A binder for this largely helical site had to cover nonpolar side chains while also accommodating the acidic and basic groups around them, which are costly to bury without a partner. The target was a DnaJ domain heat shock protein from Pseudobacteroides, possibly a single domain of it, and the binder was a 126-residue nanobody. All structures and binding changes were computed, and none was confirmed by measurement.

Target sequence: MGNEELNLMLEKLTKLRDQLVKLNEKTGALDRARGMREEILKVGWKGIMEKYHPDVNTQDPAANELFKMYKFVYEDMKKKMMDM

Starting nanobody: EVQLQASGGGLVQAGGSLRLSCAASGRTSGNLLMAWFRQAPGKEREFVTAILLIGGTTSYTDSVKGRFTISRDNAKNTVYLEMNSLKPEDTAVYYCATDRNSPSGLLVDPDSYDYWGQGTQVTVSS

Modelled complex:
């Protein structure tokens, strides 16, 4: 195995490592989306609003952003139901 | 299971600074928030700050705004609390916490969080 061949193999291994890290981050995002969908199914959209709607969380930026994320997931769920 | 390890506490003079760390281990793929709470002697545990693990949006209790900064290092599954301009009233045991799949209630309510680290003592002398 020559030096050029070894260097190419090391570059491929580094790229594979970087791809696995990115996949793990993506997998975490998918698990979070699934968890949010499950929570909407459990407590209903009304239950989500009671926790995170801007009118009840009084200018809490993280709660406001979480509400936007839940709204996005809820709208996606409604689209899939309409396509049925 | 998620396990949280809080560290970085200590004794510091008023006006000084400390940096706390909260390292998460185990499966953390479904949690949405990492939060810091503190408990002073004779008081109930109170909300200090939180960071949303998607997007990085932060929230702070009013008494620490402008002095404390929460941040996250995604590569290490670690959340930091930089505490500047420390005051004697900041003296407390500091706890980090996270949810399993969503906080079960309001973000400022300790009962909304599923996993808790052991506390780290912060003592601010006059």

Numbering runs sequentially along each chain rather than by an antibody scheme. Residues belong to the binder unless assigned to the target. Each variant was made from and compared with the reference, the best design up to that point, initially the starting nanobody.

## Variant 1: G30S+P103M+L107F

G30 in CDR1 grazed target R32. In CDR3, the P103 backbone hydrogen-bonded to target K51 and Y52, and L107 lay against target A62 and A63. According to the structural model, G30S+P103M+L107F decreased binding, and the set was discarded. No reliable pose emerged. Losing the rigid proline or crowding the alanines may have contributed, but the substitutions could not be separated.

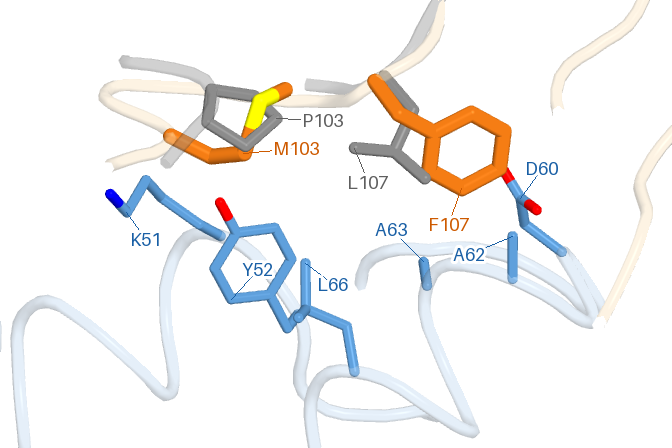
L107F and P103M are overlaid on the reference pose near target K51, Y52, A62 and A63, with old side chains gray, new ones orange and target residues blue. In every panel, a dashed line is a polar contact in that particular model; the text follows the consensus of the predictions, so the two can differ.

## Variant 2: L106R

L106 in CDR3 made only marginal contact with target K51. With L106R, the binder was predicted to bind about as tightly, and the reference stood. The arginine brushed target K51, V56 and N57, while S102 lost its hydrogen bond to target Y52. The position seemed peripheral enough to tolerate a charge.

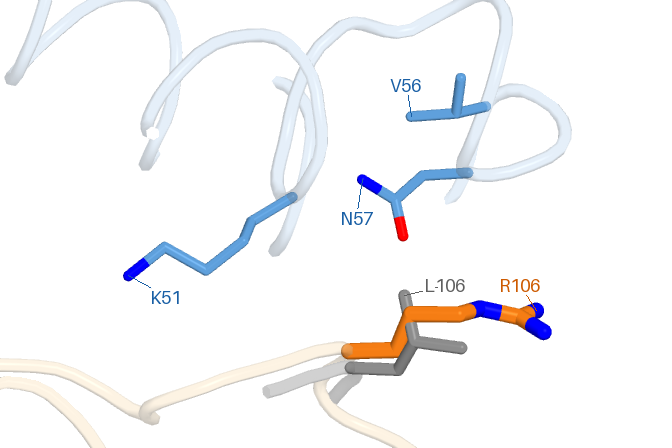
L106R is shown with target K51, V56 and N57.

## Variant 3: N31W+S59V+S102E

N31 in CDR1 hydrogen-bonded to target R32, and S59 in CDR2 to target D60 and the backbone of target A62. S102 in CDR3 rested against target E39 and hydrogen-bonded to target Y52 and Y70. The prediction for N31W+S59V+S102E was reduced binding, and none was kept. The complex could not be placed with confidence. Polar contacts had been altered in all three loops, so no single cause could be assigned.

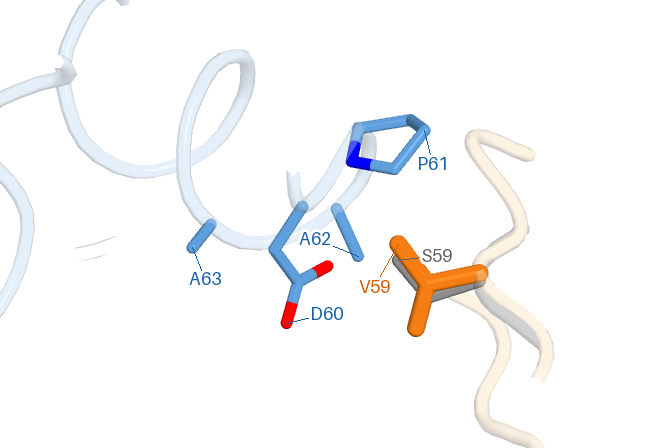
S59V is overlaid on the reference pose near target D60 and A62.

## Variant 4: S102E

This variant changed only S102, the serine beside target E39, Y52 and Y70. The predicted outcome of S102E was a loss of affinity, and it was dropped. No dependable pose was obtained. A carboxylate next to target E39 would plausibly be repelled, and costly to remove from water.

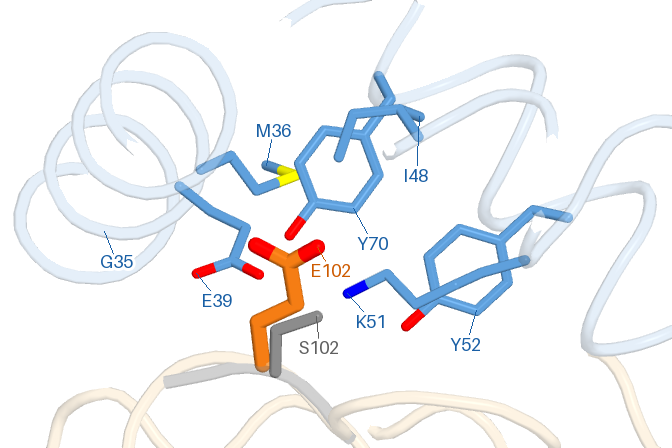
S102E is overlaid on the reference pose near target E39, Y52 and Y70.

## Variant 5: N101L

N101 in CDR3 lightly touched target Y70. Applied to this binder, N101L yielded a looser binder in the model and was rejected. The pose became uncertain, which so small a contact did not explain. The polar amide may have helped to shape the loop.

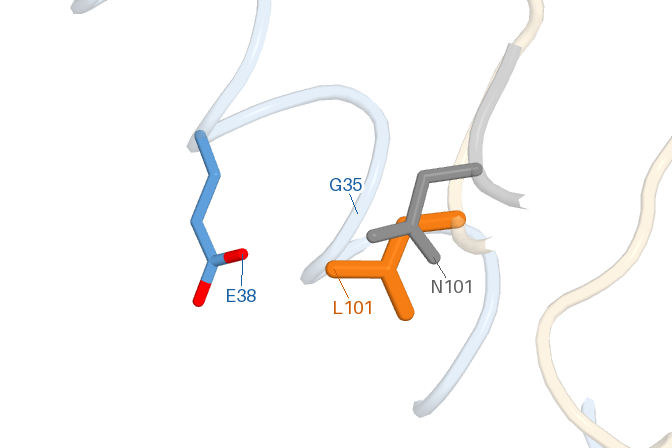
N101L is shown with target G35 and E38.

## Variant 6: N31I

N31 hydrogen-bonded to target R32 through both backbone and side chain. According to the model, N31I decreased binding, so asparagine stayed. No convincing pose remained. Isoleucine cannot form the side-chain bond, and its branching may also have disturbed CDR1.

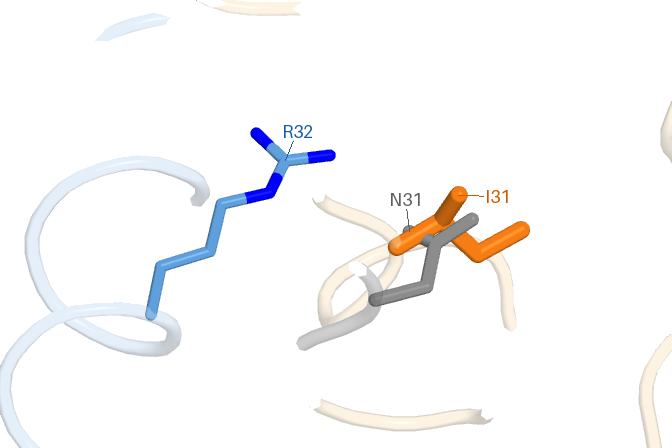
N31I is overlaid on the reference pose beside target R32.

## Variant 7: G30S+S102I+L106R

G30 and L106 skimmed target R32 and K51, respectively, while S102 contacted target E39, Y52 and Y70. With G30S+S102I+L106R, the binder was predicted to bind far more tightly, and this variant became the reference.

S30 nestled against target D31, hydrogen-bonded to it, and bonded through its backbone to target R32. I102 gave up the tyrosine hydrogen bonds and lay across target G35, M36 and E39, while R106 leaned on target K51. Nearby, S29 gained a backbone bond to target R32, N101 bonded to the backbone of target D31, and L32 reached target M69. Lost were the packing of S29 on target D31 and of I54 on target M69, and the N31 backbone bond to target R32.

A hydroxyl suits an aspartate, and isoleucine suits a glycine and methionine surface, so both may have helped. L106R alone had been neutral, but this variant could not apportion the credit.

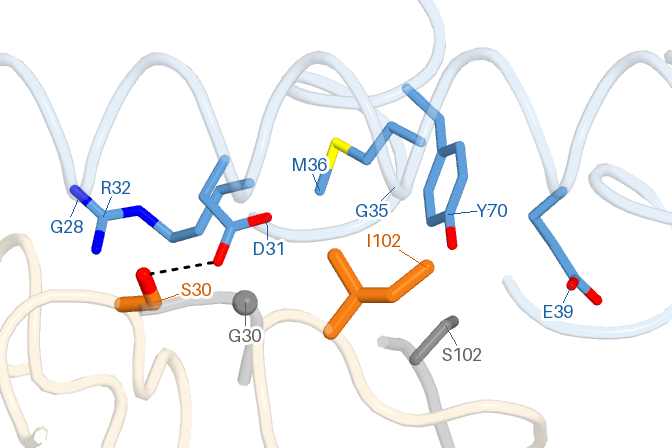
S102I and G30S are shown with target D31, R32, G35, M36 and E39.

## Variant 8: S30T

S30 now hydrogen-bonded to target D31 and R32. For S30T, the prediction was sharply reduced binding, and serine was retained. No reliable pose was found. Since threonine keeps the hydroxyl, its extra methyl group probably crowded the site or strained the loop.

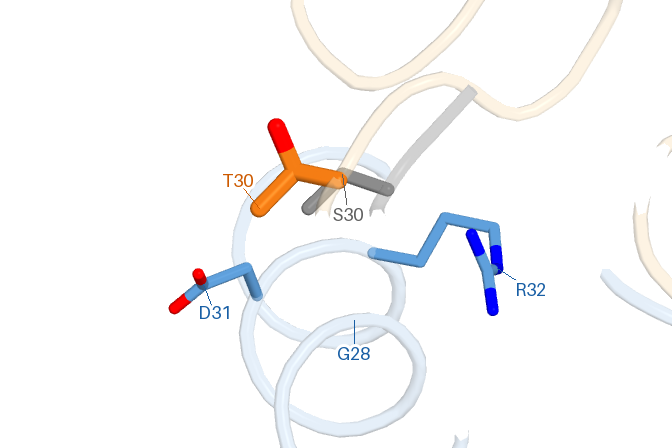
S30T is shown with target G28, D31 and R32.

## Variant 9: N31Y

In this reference, N31 only grazed target R32. The predicted outcome of N31Y was a large loss of affinity, and it was discarded. The pose was unresolved, and the contacts did not explain why. Every variant with a bulkier residue here had fared worse, suggesting a role for asparagine in CDR1 conformation.

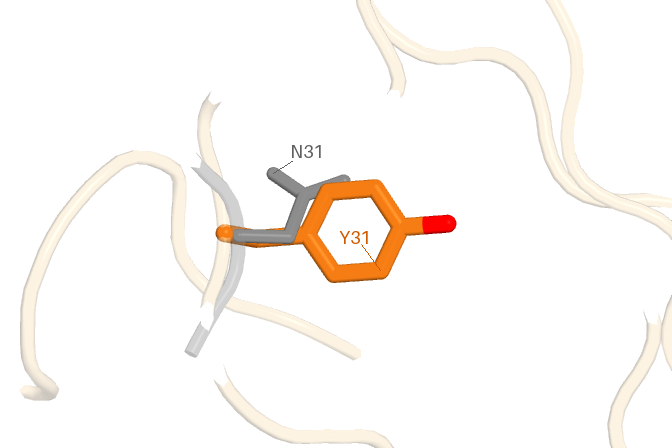
N31Y is overlaid on the reference pose, with no target residue close enough to be drawn.

## Variant 10: G105R

The backbone of G105 in CDR3 hydrogen-bonded to target Y52. G105R yielded a far looser binder in the model and was not kept. No confident placement resulted. Glycine permits close approach and unusual backbone angles, either of which this bond may have required.

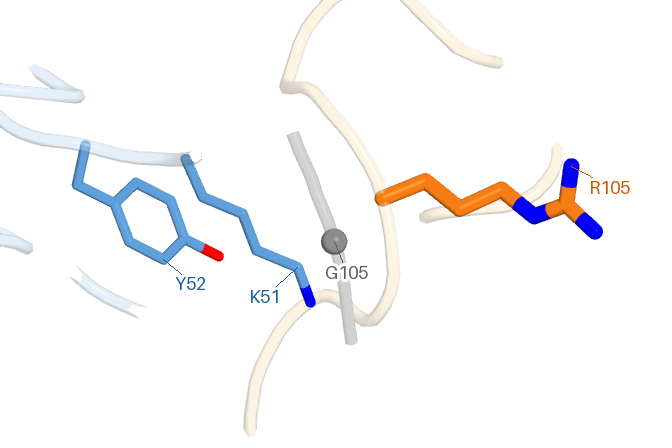
G105R is shown with target K51 and Y52.

## Variant 11: S30G

This substitution restored the starting glycine in place of S30, the partner of target D31 and R32. According to the model, S30G greatly decreased binding, so S30 stayed. The pose was no longer dependable. The reversion isolated the serine as important in this background, probably through its bond to target D31 and by making the loop less flexible.

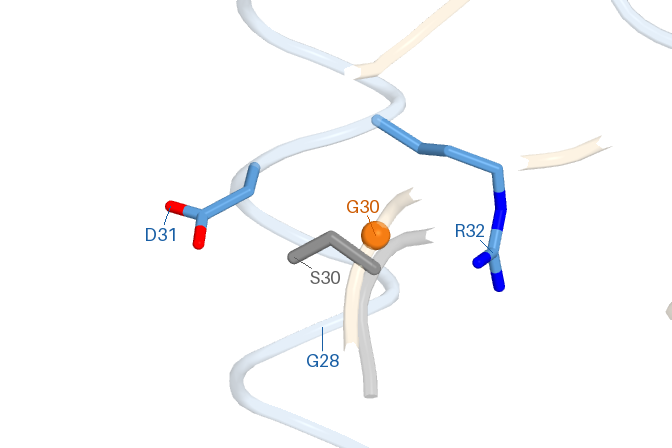
S30G is shown with target G28, D31 and R32.

## Variant 12: L52K

L52 in CDR2 sat against target A62, E65 and L66. With L52K, the binder was predicted to bind far less tightly, and the change was rejected. No credible pose emerged. Although target E65 offered a possible salt bridge, lysine probably brought a charge into a mainly nonpolar contact.

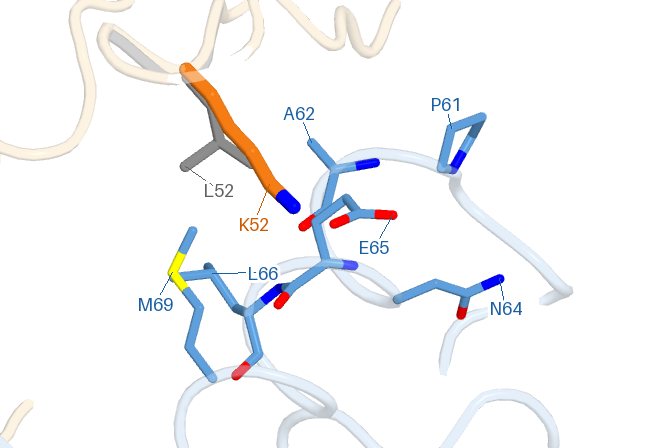
L52K is overlaid on the reference pose near target A62, E65 and L66.

## Variant 13: S104R

S104 in CDR3 hydrogen-bonded to target K51 through its backbone. The prediction for S104R was enhanced binding, and this variant became the reference. R104 kept the backbone bond, lay along target E39 and formed a salt bridge with it. P103 gained a backbone bond to target Y52, while L107 lost its contact with that tyrosine. The long cationic side chain probably helped by reaching an acid that serine could not.

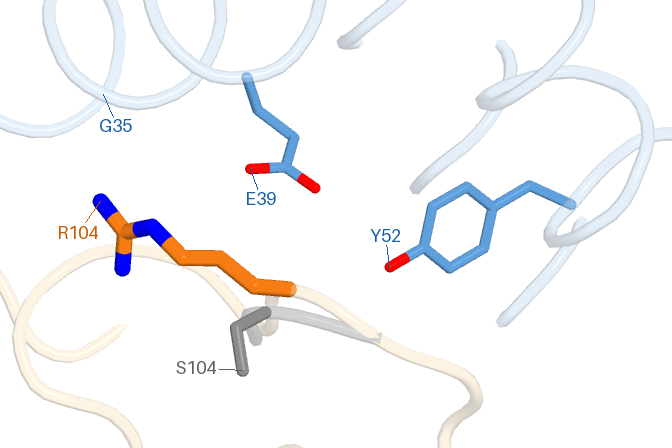
S104R is shown with target G35, E39 and Y52.

## Variant 14: S29G+S30G+N101G

S29 in CDR1 touched target N24 and bonded through its backbone to target R32. S30 and N101 each hydrogen-bonded to target D31 and also contacted target R32. The predicted outcome of S29G+S30G+N101G was a large loss of affinity, and the set was dropped. No trustworthy pose remained. S30G had already been damaging alone, so the cost of the other glycines was unknown.

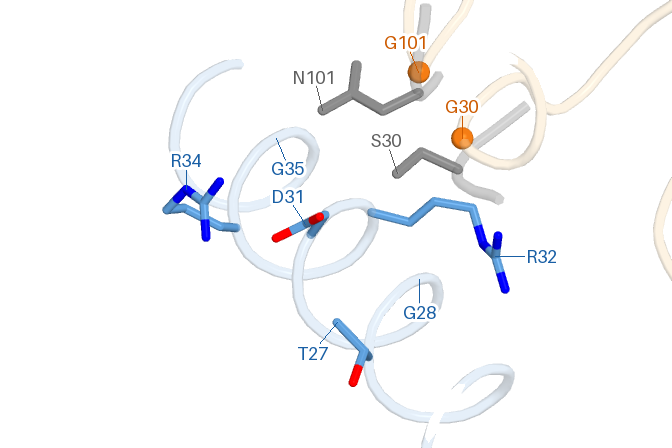
N101G and S30G are shown with target G28, D31, R32 and R34.

## Variant 15: S30D+T58I+G105V

S30 bonded to target D31 and R32, T58 in CDR2 brushed target P61 and A62, and the G105 backbone bonded to target Y52. Together, S30D+T58I+G105V yielded a far looser binder in the model, and none was carried forward. The pose was uncertain. An aspartate facing target D31 and a side chain at position 105 were both plausible causes, but neither substitution was tested alone.

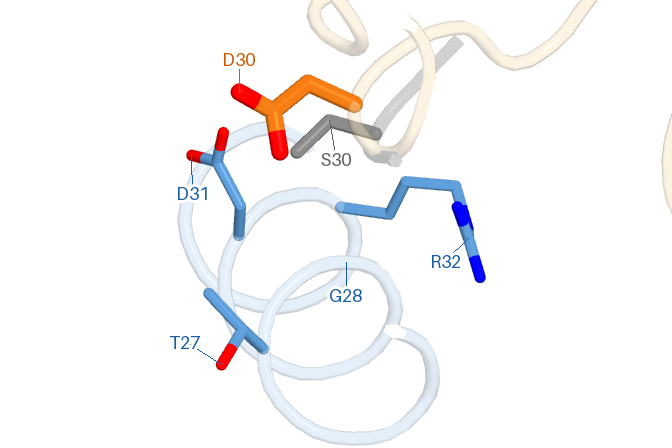
S30D is overlaid on the reference pose near target D31 and R32.

## Variant 16: L32I

L32 in CDR1 was seated against target R32, L66 and M69. According to the model, L32I decreased binding, and leucine was retained. I32 kept target R32 and M69 but lost target L66. New contacts of I102 with target Y70 and L107 with target A63 evidently did not compensate. Branching closer to the backbone probably shortened the side chain's reach.

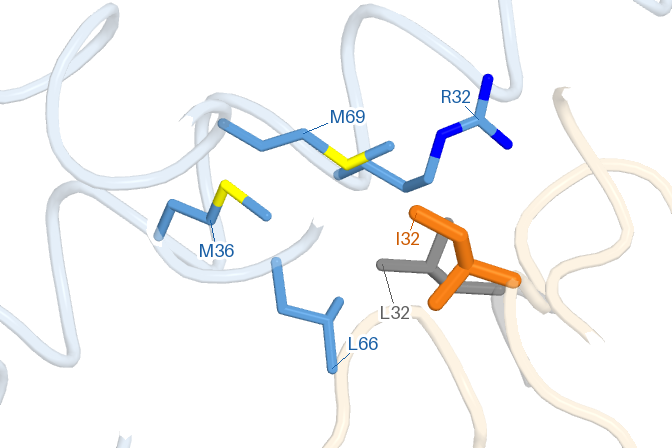
L32I is shown with target R32, M36, L66 and M69.

## Variant 17: T58E

T58 made only glancing contact with target P61 and A62. With T58E, the binder was predicted to bind about as tightly, and the reference was unchanged. Glutamate made the same faint contacts, consistent with a position facing solvent.

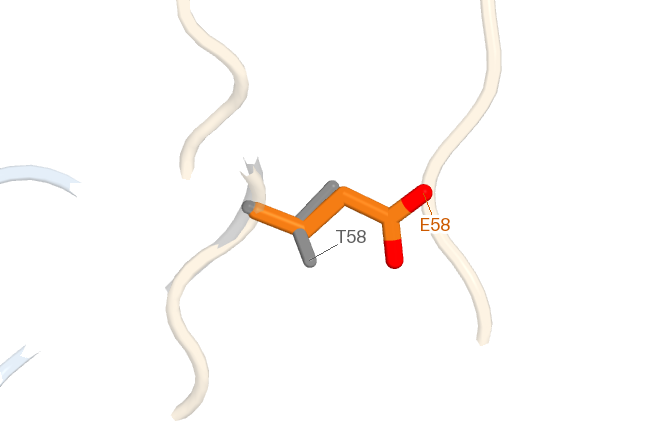
T58E is shown, with no target residue close enough to be drawn.

## What the predictions favored

The best design was variant 13, carrying G30S+S102I+S104R+L106R. It was predicted to bind far better than the starting nanobody, although its modelled interface was only moderately confident.

Final sequence: EVQLQASGGGLVQAGGSLRLSCAASGRTSSNLLMAWFRQAPGKEREFVTAILLIGGTTSYTDSVKGRFTISRDNAKNTVYLEMNSLKPEDTAVYYCATDRNIPRGRLVDPDSYDYWGQGTQVTVSS

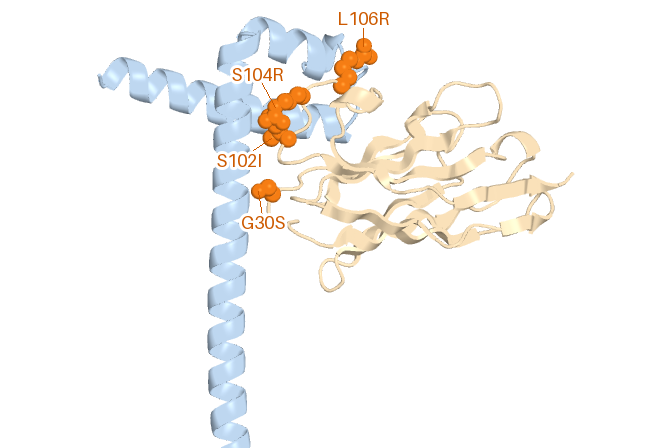
The final complex is shown with the target pale blue, the binder pale orange and the side chains that differ from the start as orange spheres.

The predictions favored small polar residues around target D31 and R32, particularly serine at position 30, with asparagine retained at 31 and 101. They favored leucine at 32 and 52 against the nonpolar surface around target L66. In CDR3, they favored arginine at 104 to pair with target E39 and glycine at 105 beside target Y52. Isoleucine at 102 covered target G35 and M36, although its contribution was never isolated. Positions 58 and 106 tolerated a charge without predicted gain.

The changes to avoid, according to the predictions, were an acid at 102 near target E39, lysine at 52, bulky residues at 31, leucine at 101, arginine at 105, and even the conservative replacements S30T and L32I.